The target is an iron chaperone from Staphylococcus.

Target sequence: METFEDFLETIEKPEHREKFKNVIEKLLADYPELTLEIKWNQPMLLLKENGTFILGFSKAKPHFAVAPEKYTRDYFDEDIKKAGYQTTKMFMKIKWTEEVNYDLLHRMIDKNIEDKKDTTKFWREK

Starting binder sequence: PSKEVRKKFEEVIKEHPDLAKRYAKSVKNGQGDIQLEDLMPLAEVASEPEIEIVIELIKEEYLN

Predicted structure:
Amino acid sequence: METFEDFLETIEKPEHREKFKNVIEKLLADYPELTLEIKWNQPMLLLKENGTFILGFSKAKPHFAVAPEKYTRDYFDEDIKKAGYQTTKMFMKIKWTEEVNYDLLHRMIDKNIEDKKDTTKFWREK
Amino acid sequence: PSKEVRKKFEEVIKEHPDLAKRYAKSVKNGQGDIQLEDLMPLAEVASEPEIEIVIELIKEEYLN
């Protein structure tokens, strides 16, 4: 899998495919400092300046998952629950039937950009 | 692979006992790569280059 279009084609339902595409396009429009890459067959938003990981995504039948790294997922744990989303140790899950909380996504992205703007590592240190 | 990387591989397998089975199934089904659900926990204990080595160890020990 080499492109975002290749990833979108793995999403079976057209309405889910369009919703996911719109989420990614909006985040890229909101954050010109981010770039989208497919790494290990997963869409990832990386910081253009240093190439560090900011946010990752996957898909399943009932939801897409958002992976902000464990530290940031834990930092926003209560906010994720208040937004009504399911969590795991590493992910926030947004059902295809649920509205996307862009304020929460922006806060996760903002935190990761601020914490990782000077890193030389792909993953969060510590 | 170094002793450090093999130790990390063993920690990951202990914490995620189905990782090798899920990865082997992904390769067999033509997806060919680690799933995000396994990648992110591995990222907590392994650098980006070490993840590549762990993936190769899984291929060697669990697919052939």

All structures and binding effects described here are computed predictions that experiments would have to confirm.

Q: The first design carries L36Y and M40S, both in binder helix 3. Leu36 lies against the target's Gln42, Phe57, Ser58, Ala67 and Phe91, and Met40 against its Phe53, Ala67, Glu69, Met90, Phe91 and Trp123. How does it compare with the parent, the best design so far?

A: It comes out far behind in the prediction, with no reliable bound structure, so the starting binder remains the parent. Tyrosine may crowd its site, while serine probably leaves a largely hydrophobic pocket unfilled. Either could be responsible.

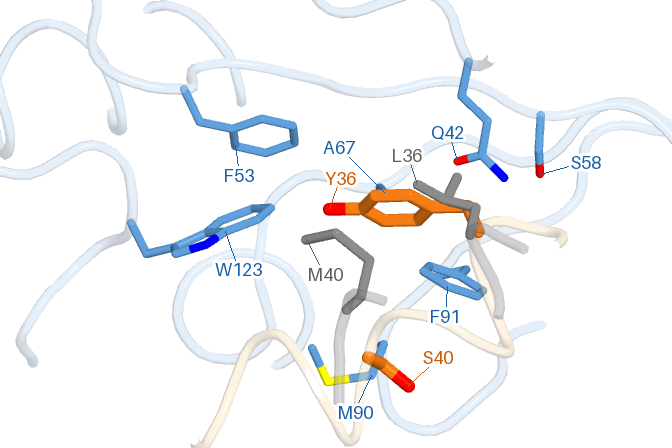
L36Y and M40S, with old side chains in gray, new ones in orange, and target residues including Phe53, Phe91 and Trp123 in blue. Each close-up shows one of several predicted models, with close polar atoms joined by dashes; the description keeps to bonds found in a majority of the models.

Q: Glu44, also in binder helix 3, rests against the target's Lys70 and Met90. What does reversing its charge with E44R do?

A: The design falls behind the parent, and its placement on the target is uncertain. A plausible reason is that the positive Lys70 favors an acidic neighbor and repels arginine.

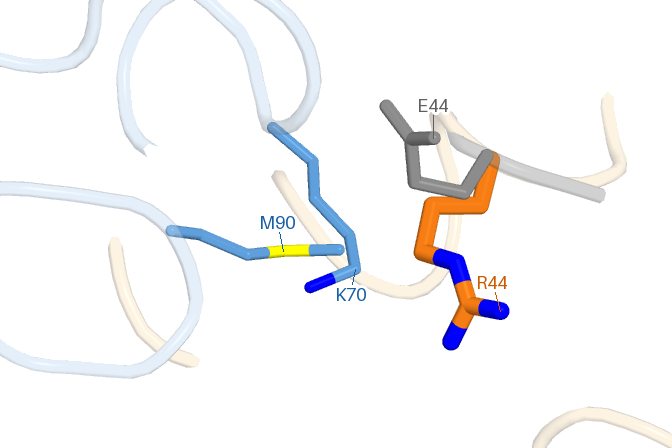
E44R beside the target's Lys70 and Met90.

Q: Ser47, in a binder loop, only grazes the target's Trp123. What happens when S47A removes its hydroxyl?

A: The prediction puts this design far behind and gives no dependable complex. So faint a contact does not explain the loss. The hydroxyl might help shape the loop leading into helix 4.

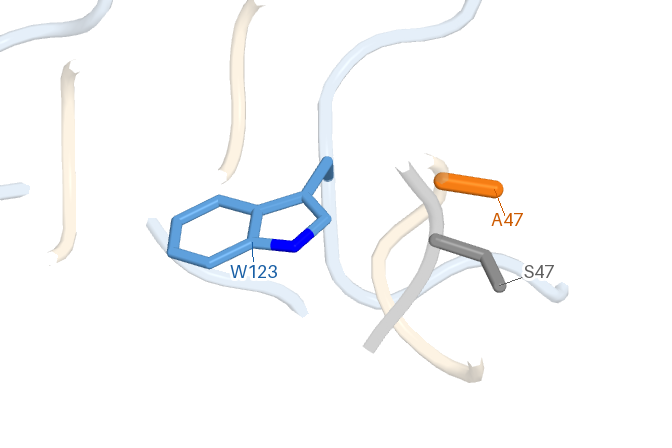
S47A, laid onto the parent's pose, near the target's Trp123.

Q: What about S47W at that same loop position, together with E37V in binder helix 3, where the glutamate leans on the target's Phe91?

A: This pair lands far behind the parent, without a trustworthy binding pose. Valine is a poor helix former, and tryptophan, like alanine, lacks the serine hydroxyl. Both could matter, but their effects cannot be separated.

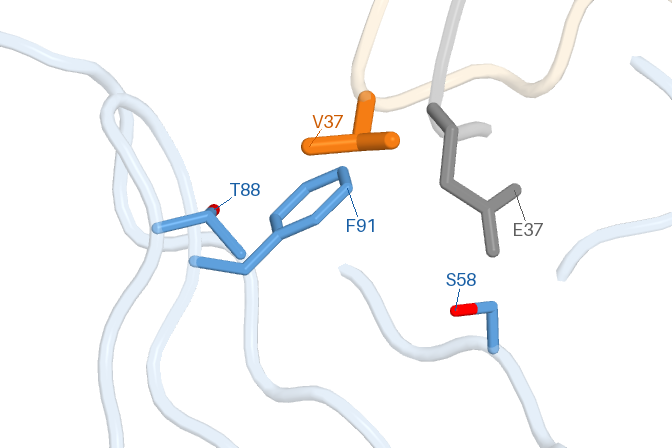
E37V with the target's Ser58, Thr88 and Phe91.

Q: Glu52 in binder helix 4 lies against the target's Trp40 and hydrogen-bonds to it. How does the shorter, uncharged side chain of E52N fare?

A: It comes out about level, and the parent is kept. Asn52 preserves both interactions, suggesting that they do not require a charge. Elsewhere, binder Asp33 trades its contact with the target's Trp40 for a hydrogen bond to Asn41, and binder Leu36 loses touch with the target's Gln42 and Phe57.

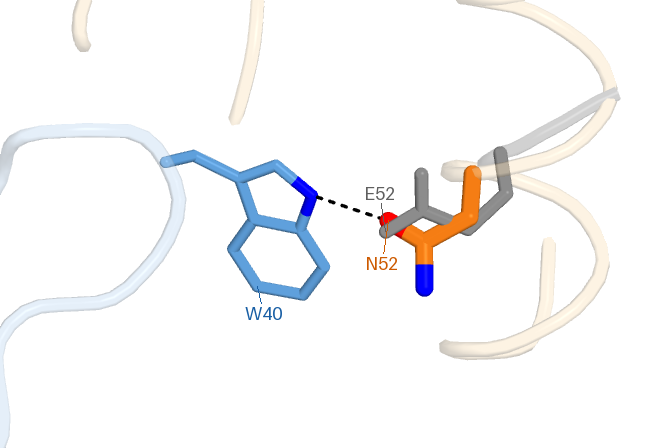
E52N next to the target's Trp40.

Q: Binder loop residue Asp33 touches the target's Trp40 and Asn41, while Leu39 in binder helix 3 meets the target's Trp40 and Trp123. What follows from D33V with L39I?

A: The prediction is essentially unchanged, and neither mutation is carried forward. Val33 touches only Asn41, while Ile39 still reaches both tryptophans. Among other small shifts, binder Ile55 gains contact with Trp40 as binder Ile34 loses it. A similar hydrophobic side chain seems acceptable at position 39.

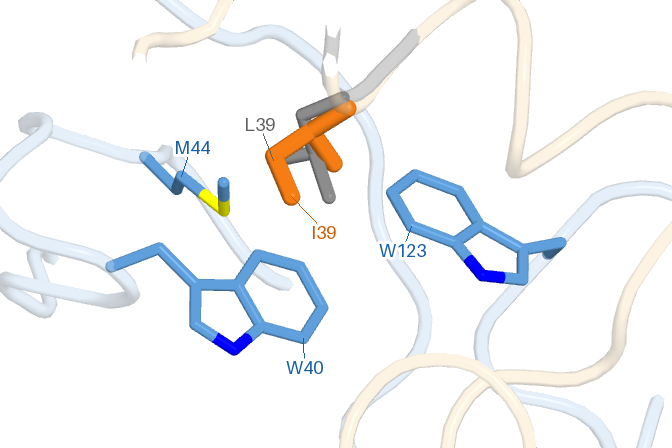
L39I among the target's Trp40, Met44 and Trp123.

Q: L39K changes the same tryptophan-facing leucine, and Q31T changes a binder loop residue that just brushes the target's Asn41. How do they do together?

A: They come out far behind, with no clear bound arrangement. Burying a charge where leucine and isoleucine both fit is the likelier cause, although Q31T may contribute.

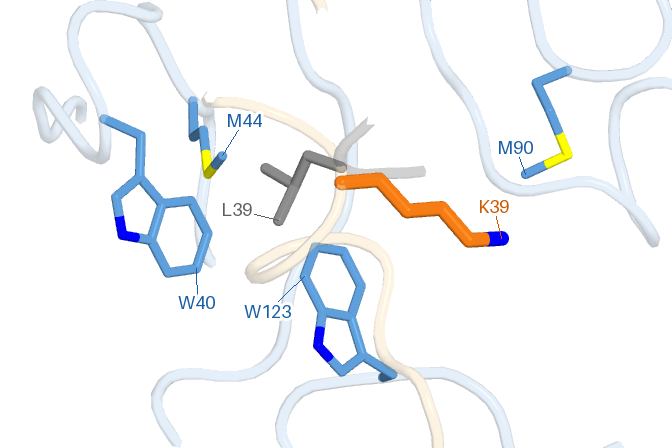
L39K with the target's Trp40, Met44, Met90 and Trp123.

Q: Binder loop residue Gln35 has only marginal contact with the target's Gln42. What if Q35Y is combined with E44T, which replaces the glutamate beside the target's Lys70 and Met90?

A: The design ends up far behind the parent, and its contacts cannot be modelled reliably. Threonine removes the negative charge near Lys70 and suits a helix less well, but the new tyrosine could also be at fault.

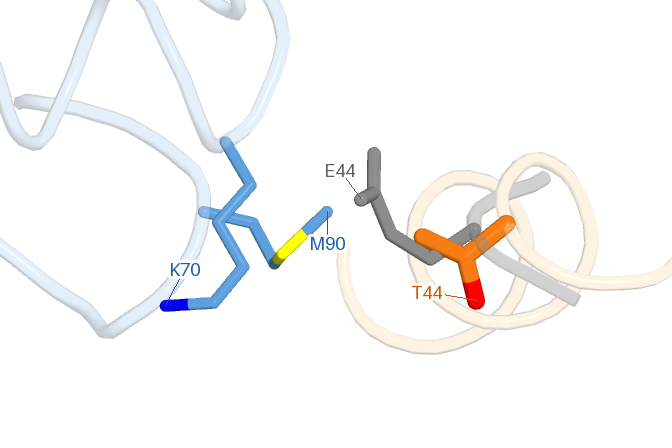
E44T near the target's Lys70 and Met90.

Q: Ala43 in binder helix 3 sits against the target's Trp123. What is the effect of lengthening it with A43M?

A: The mutation leaves the design far behind in the prediction, with no convincing pose. There is probably too little room for methionine where the helix passes the tryptophan ring.

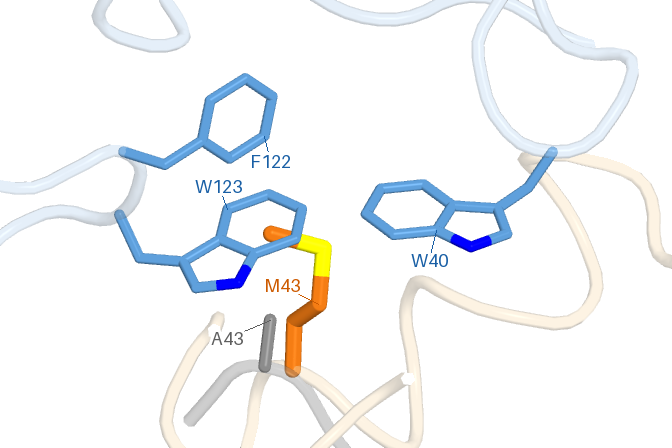
A43M, laid onto the parent's pose, with the target's Trp40, Phe122 and Trp123.

Q: L36W and M40I change the two helix 3 binder residues that share the target's Ala67 and Phe91, keeping both hydrophobic. Where does this design stand?

A: It stands far behind, and no binding mode is firmly predicted. As with L36Y and M40S, a large ring may overfill one site while a shorter side chain fails to match methionine's reach in the other. Hydrophobicity alone appears insufficient, though neither mutation is tested separately.

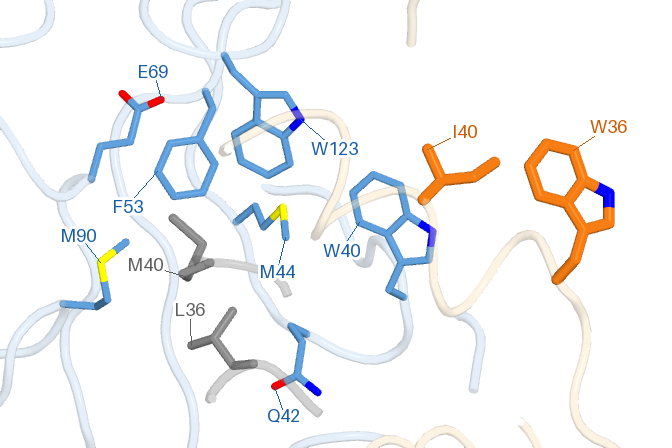
L36W and M40I, laid onto the parent's pose, amid target residues including Trp40, Gln42, Phe53 and Trp123.

Q: Ala46, in a binder loop, scarcely reaches the target's Trp123. What does adding a ring with A46F do?

A: This design comes out ahead in the prediction and becomes the parent. Phe46 still only skims Trp123. Binder Asp33 exchanges its contact with the target's Trp40 for a hydrogen bond to Asn41, and binder Ile51 loses contact with Trp123. These shifts do not clearly explain the gain; the ring may steady the binder's own loop.

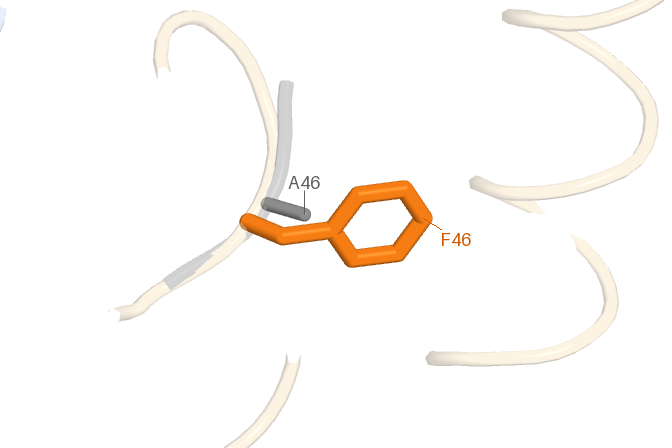
A46F, with no target residue close enough to be drawn.

Q: Ile55 in binder helix 4 lightly touches the target's Trp40. How does I55L, a switch to its isomer, compare?

A: It moves ahead of the parent, so Leu55 is carried forward with Phe46. The leucine's own contact remains slight, but binder Ile51 regains the target's Trp123 and binder Ile34 adds a backbone hydrogen bond to the target's Gln42. Leucine favors helices more than isoleucine does and may help its neighbors settle.

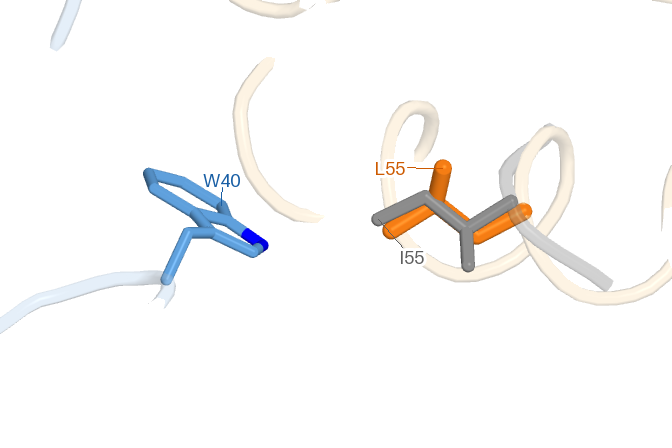
I55L beside the target's Trp40.

Q: Binder Asp33 now hydrogen-bonds to the target's Asn41. Glu48 in binder helix 4 forms a salt bridge with the target's Lys39 and lies against its Trp40 and Phe122. What comes of D33I with E48A?

A: The pair comes out ahead, and both mutations join the parent. The hydrogen bond and salt bridge disappear, yet Ile33 still touches Asn41 and Ala48 keeps both aromatic contacts. Perhaps those polar interactions do not repay the cost of taking charged groups out of water. Neither mutation can be credited alone.

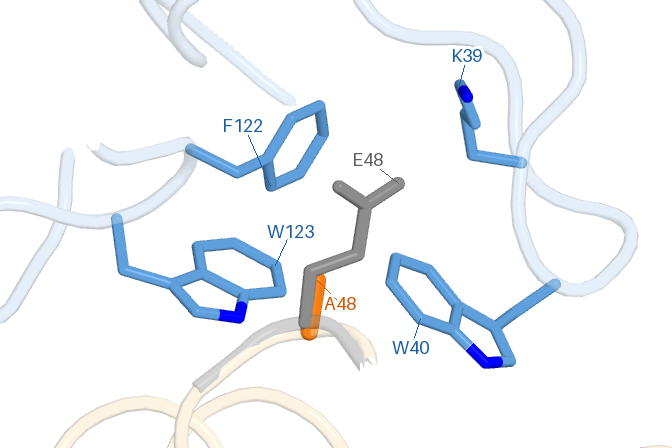
E48A with the target's Lys39, Trp40, Phe122 and Trp123.

Q: In this parent, binder Glu44 touches the target's Lys70 and Met90 and hydrogen-bonds to the Lys70 backbone. How does E44F fare?

A: It drops far behind in the prediction. Phe44 keeps both neighbors and also reaches the target's Lys126, but it cannot make the hydrogen bond. Taken with the arginine and threonine designs, this suggests that the site prefers an acidic hydrogen-bond acceptor.

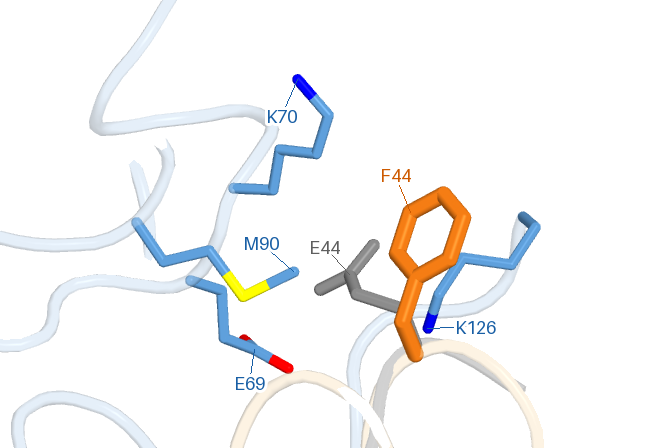
E44F among the target's Glu69, Lys70, Met90 and Lys126.

Q: Binder Ala43 rests on the target's Trp123 and now has a backbone hydrogen bond to the target's Lys126. What happens when A43G removes its methyl group?

A: The two designs roughly tie, and alanine stays. Gly43 hardly meets Trp123, but binder Leu39 gains contact with that ring and may compensate. Binder Leu36 loses the target's Ala67, and binder Glu44 approaches the like charge of the target's Glu69. Given the methionine result, smallness seems to be what counts here.

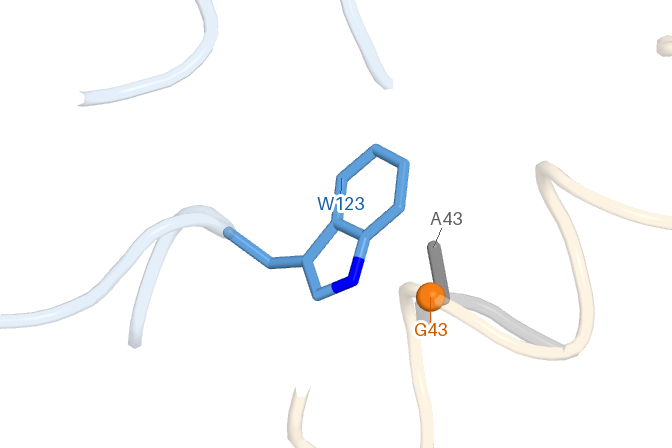
A43G next to the target's Trp123.

Q: Phe46 in the binder loop has just a glancing contact with the target's Trp123. What does the larger ring of F46W bring?

A: The design comes out behind, so phenylalanine is retained. Trp46 engages Trp123 no more closely. Binder Gly32 gains a backbone hydrogen bond to the target's Asn41 and binder Leu39 reaches Trp123, while binder Leu36 loses the target's Ala67. The contacts offer no clear explanation; tryptophan may simply fit the loop less well.

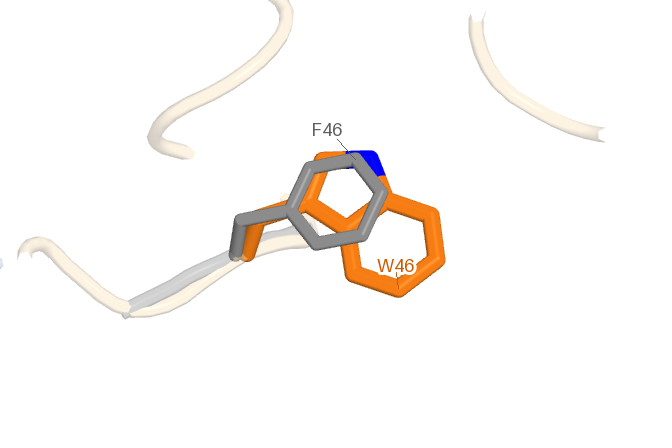
F46W, with no target residue near enough to appear.

Q: Binder loop residue Ile34 lies against the target's Trp40 and makes a backbone hydrogen bond to its Gln42. How does I34F compare?

A: The prediction places it far behind the parent. Phe34 only brushes the target's Trp40, Asn41 and Gln42, and the hydrogen bond is gone, although binder Leu39 gains the target's Trp123. The rigid ring probably cannot sit where isoleucine does and displaces the loop.

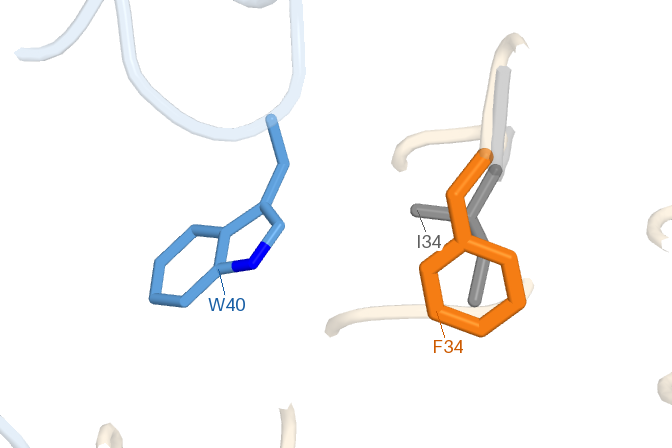
I34F beside the target's Trp40.

Q: Which design is best overall?

A: The one carrying D33I, A46F, E48A and I55L. It comes out far ahead of the starting binder in the prediction, with a confidently modelled interface.

Final binder sequence: PSKEVRKKFEEVIKEHPDLAKRYAKSVKNGQGIIQLEDLMPLAEVFSAPEIEIVLELIKEEYLN

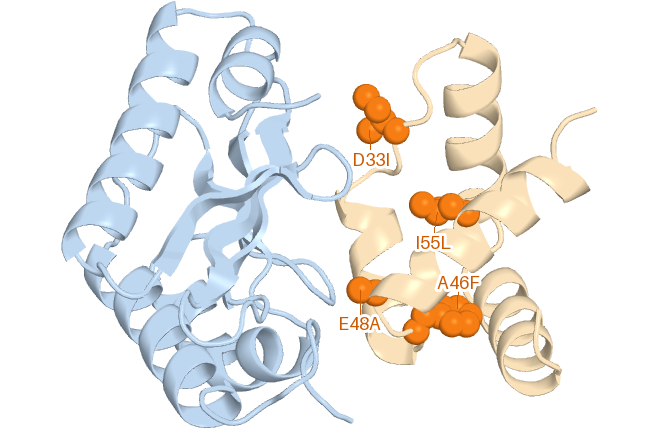
The final complex, with the target in pale blue, the binder in pale orange and the side chains changed from the start as orange spheres.

Q: What does this target want from a binder?

A: The predictions favor a closely fitted hydrophobic face over the target's Trp40, Met90, Phe91 and Trp123. On the binder, Leu36 and Met40 make the broadest contacts, supported by isoleucine at 34, leucine or isoleucine at 39, and Ile51. Position 43 does best small, 44 as glutamate and 47 as serine, while 52 accepts either glutamate or asparagine as a hydrogen-bond partner. At the edges, the predictions prefer Phe46, Leu55 and the combination of Ile33 with Ala48.

They argue against extra bulk at binder positions 34 and 43, tryptophan in place of Phe46, and replacing Glu44 or Ser47. On the weaker evidence of paired mutations, they also disfavor aromatic rings at 36, shorter side chains at 40 and a positive charge at 39.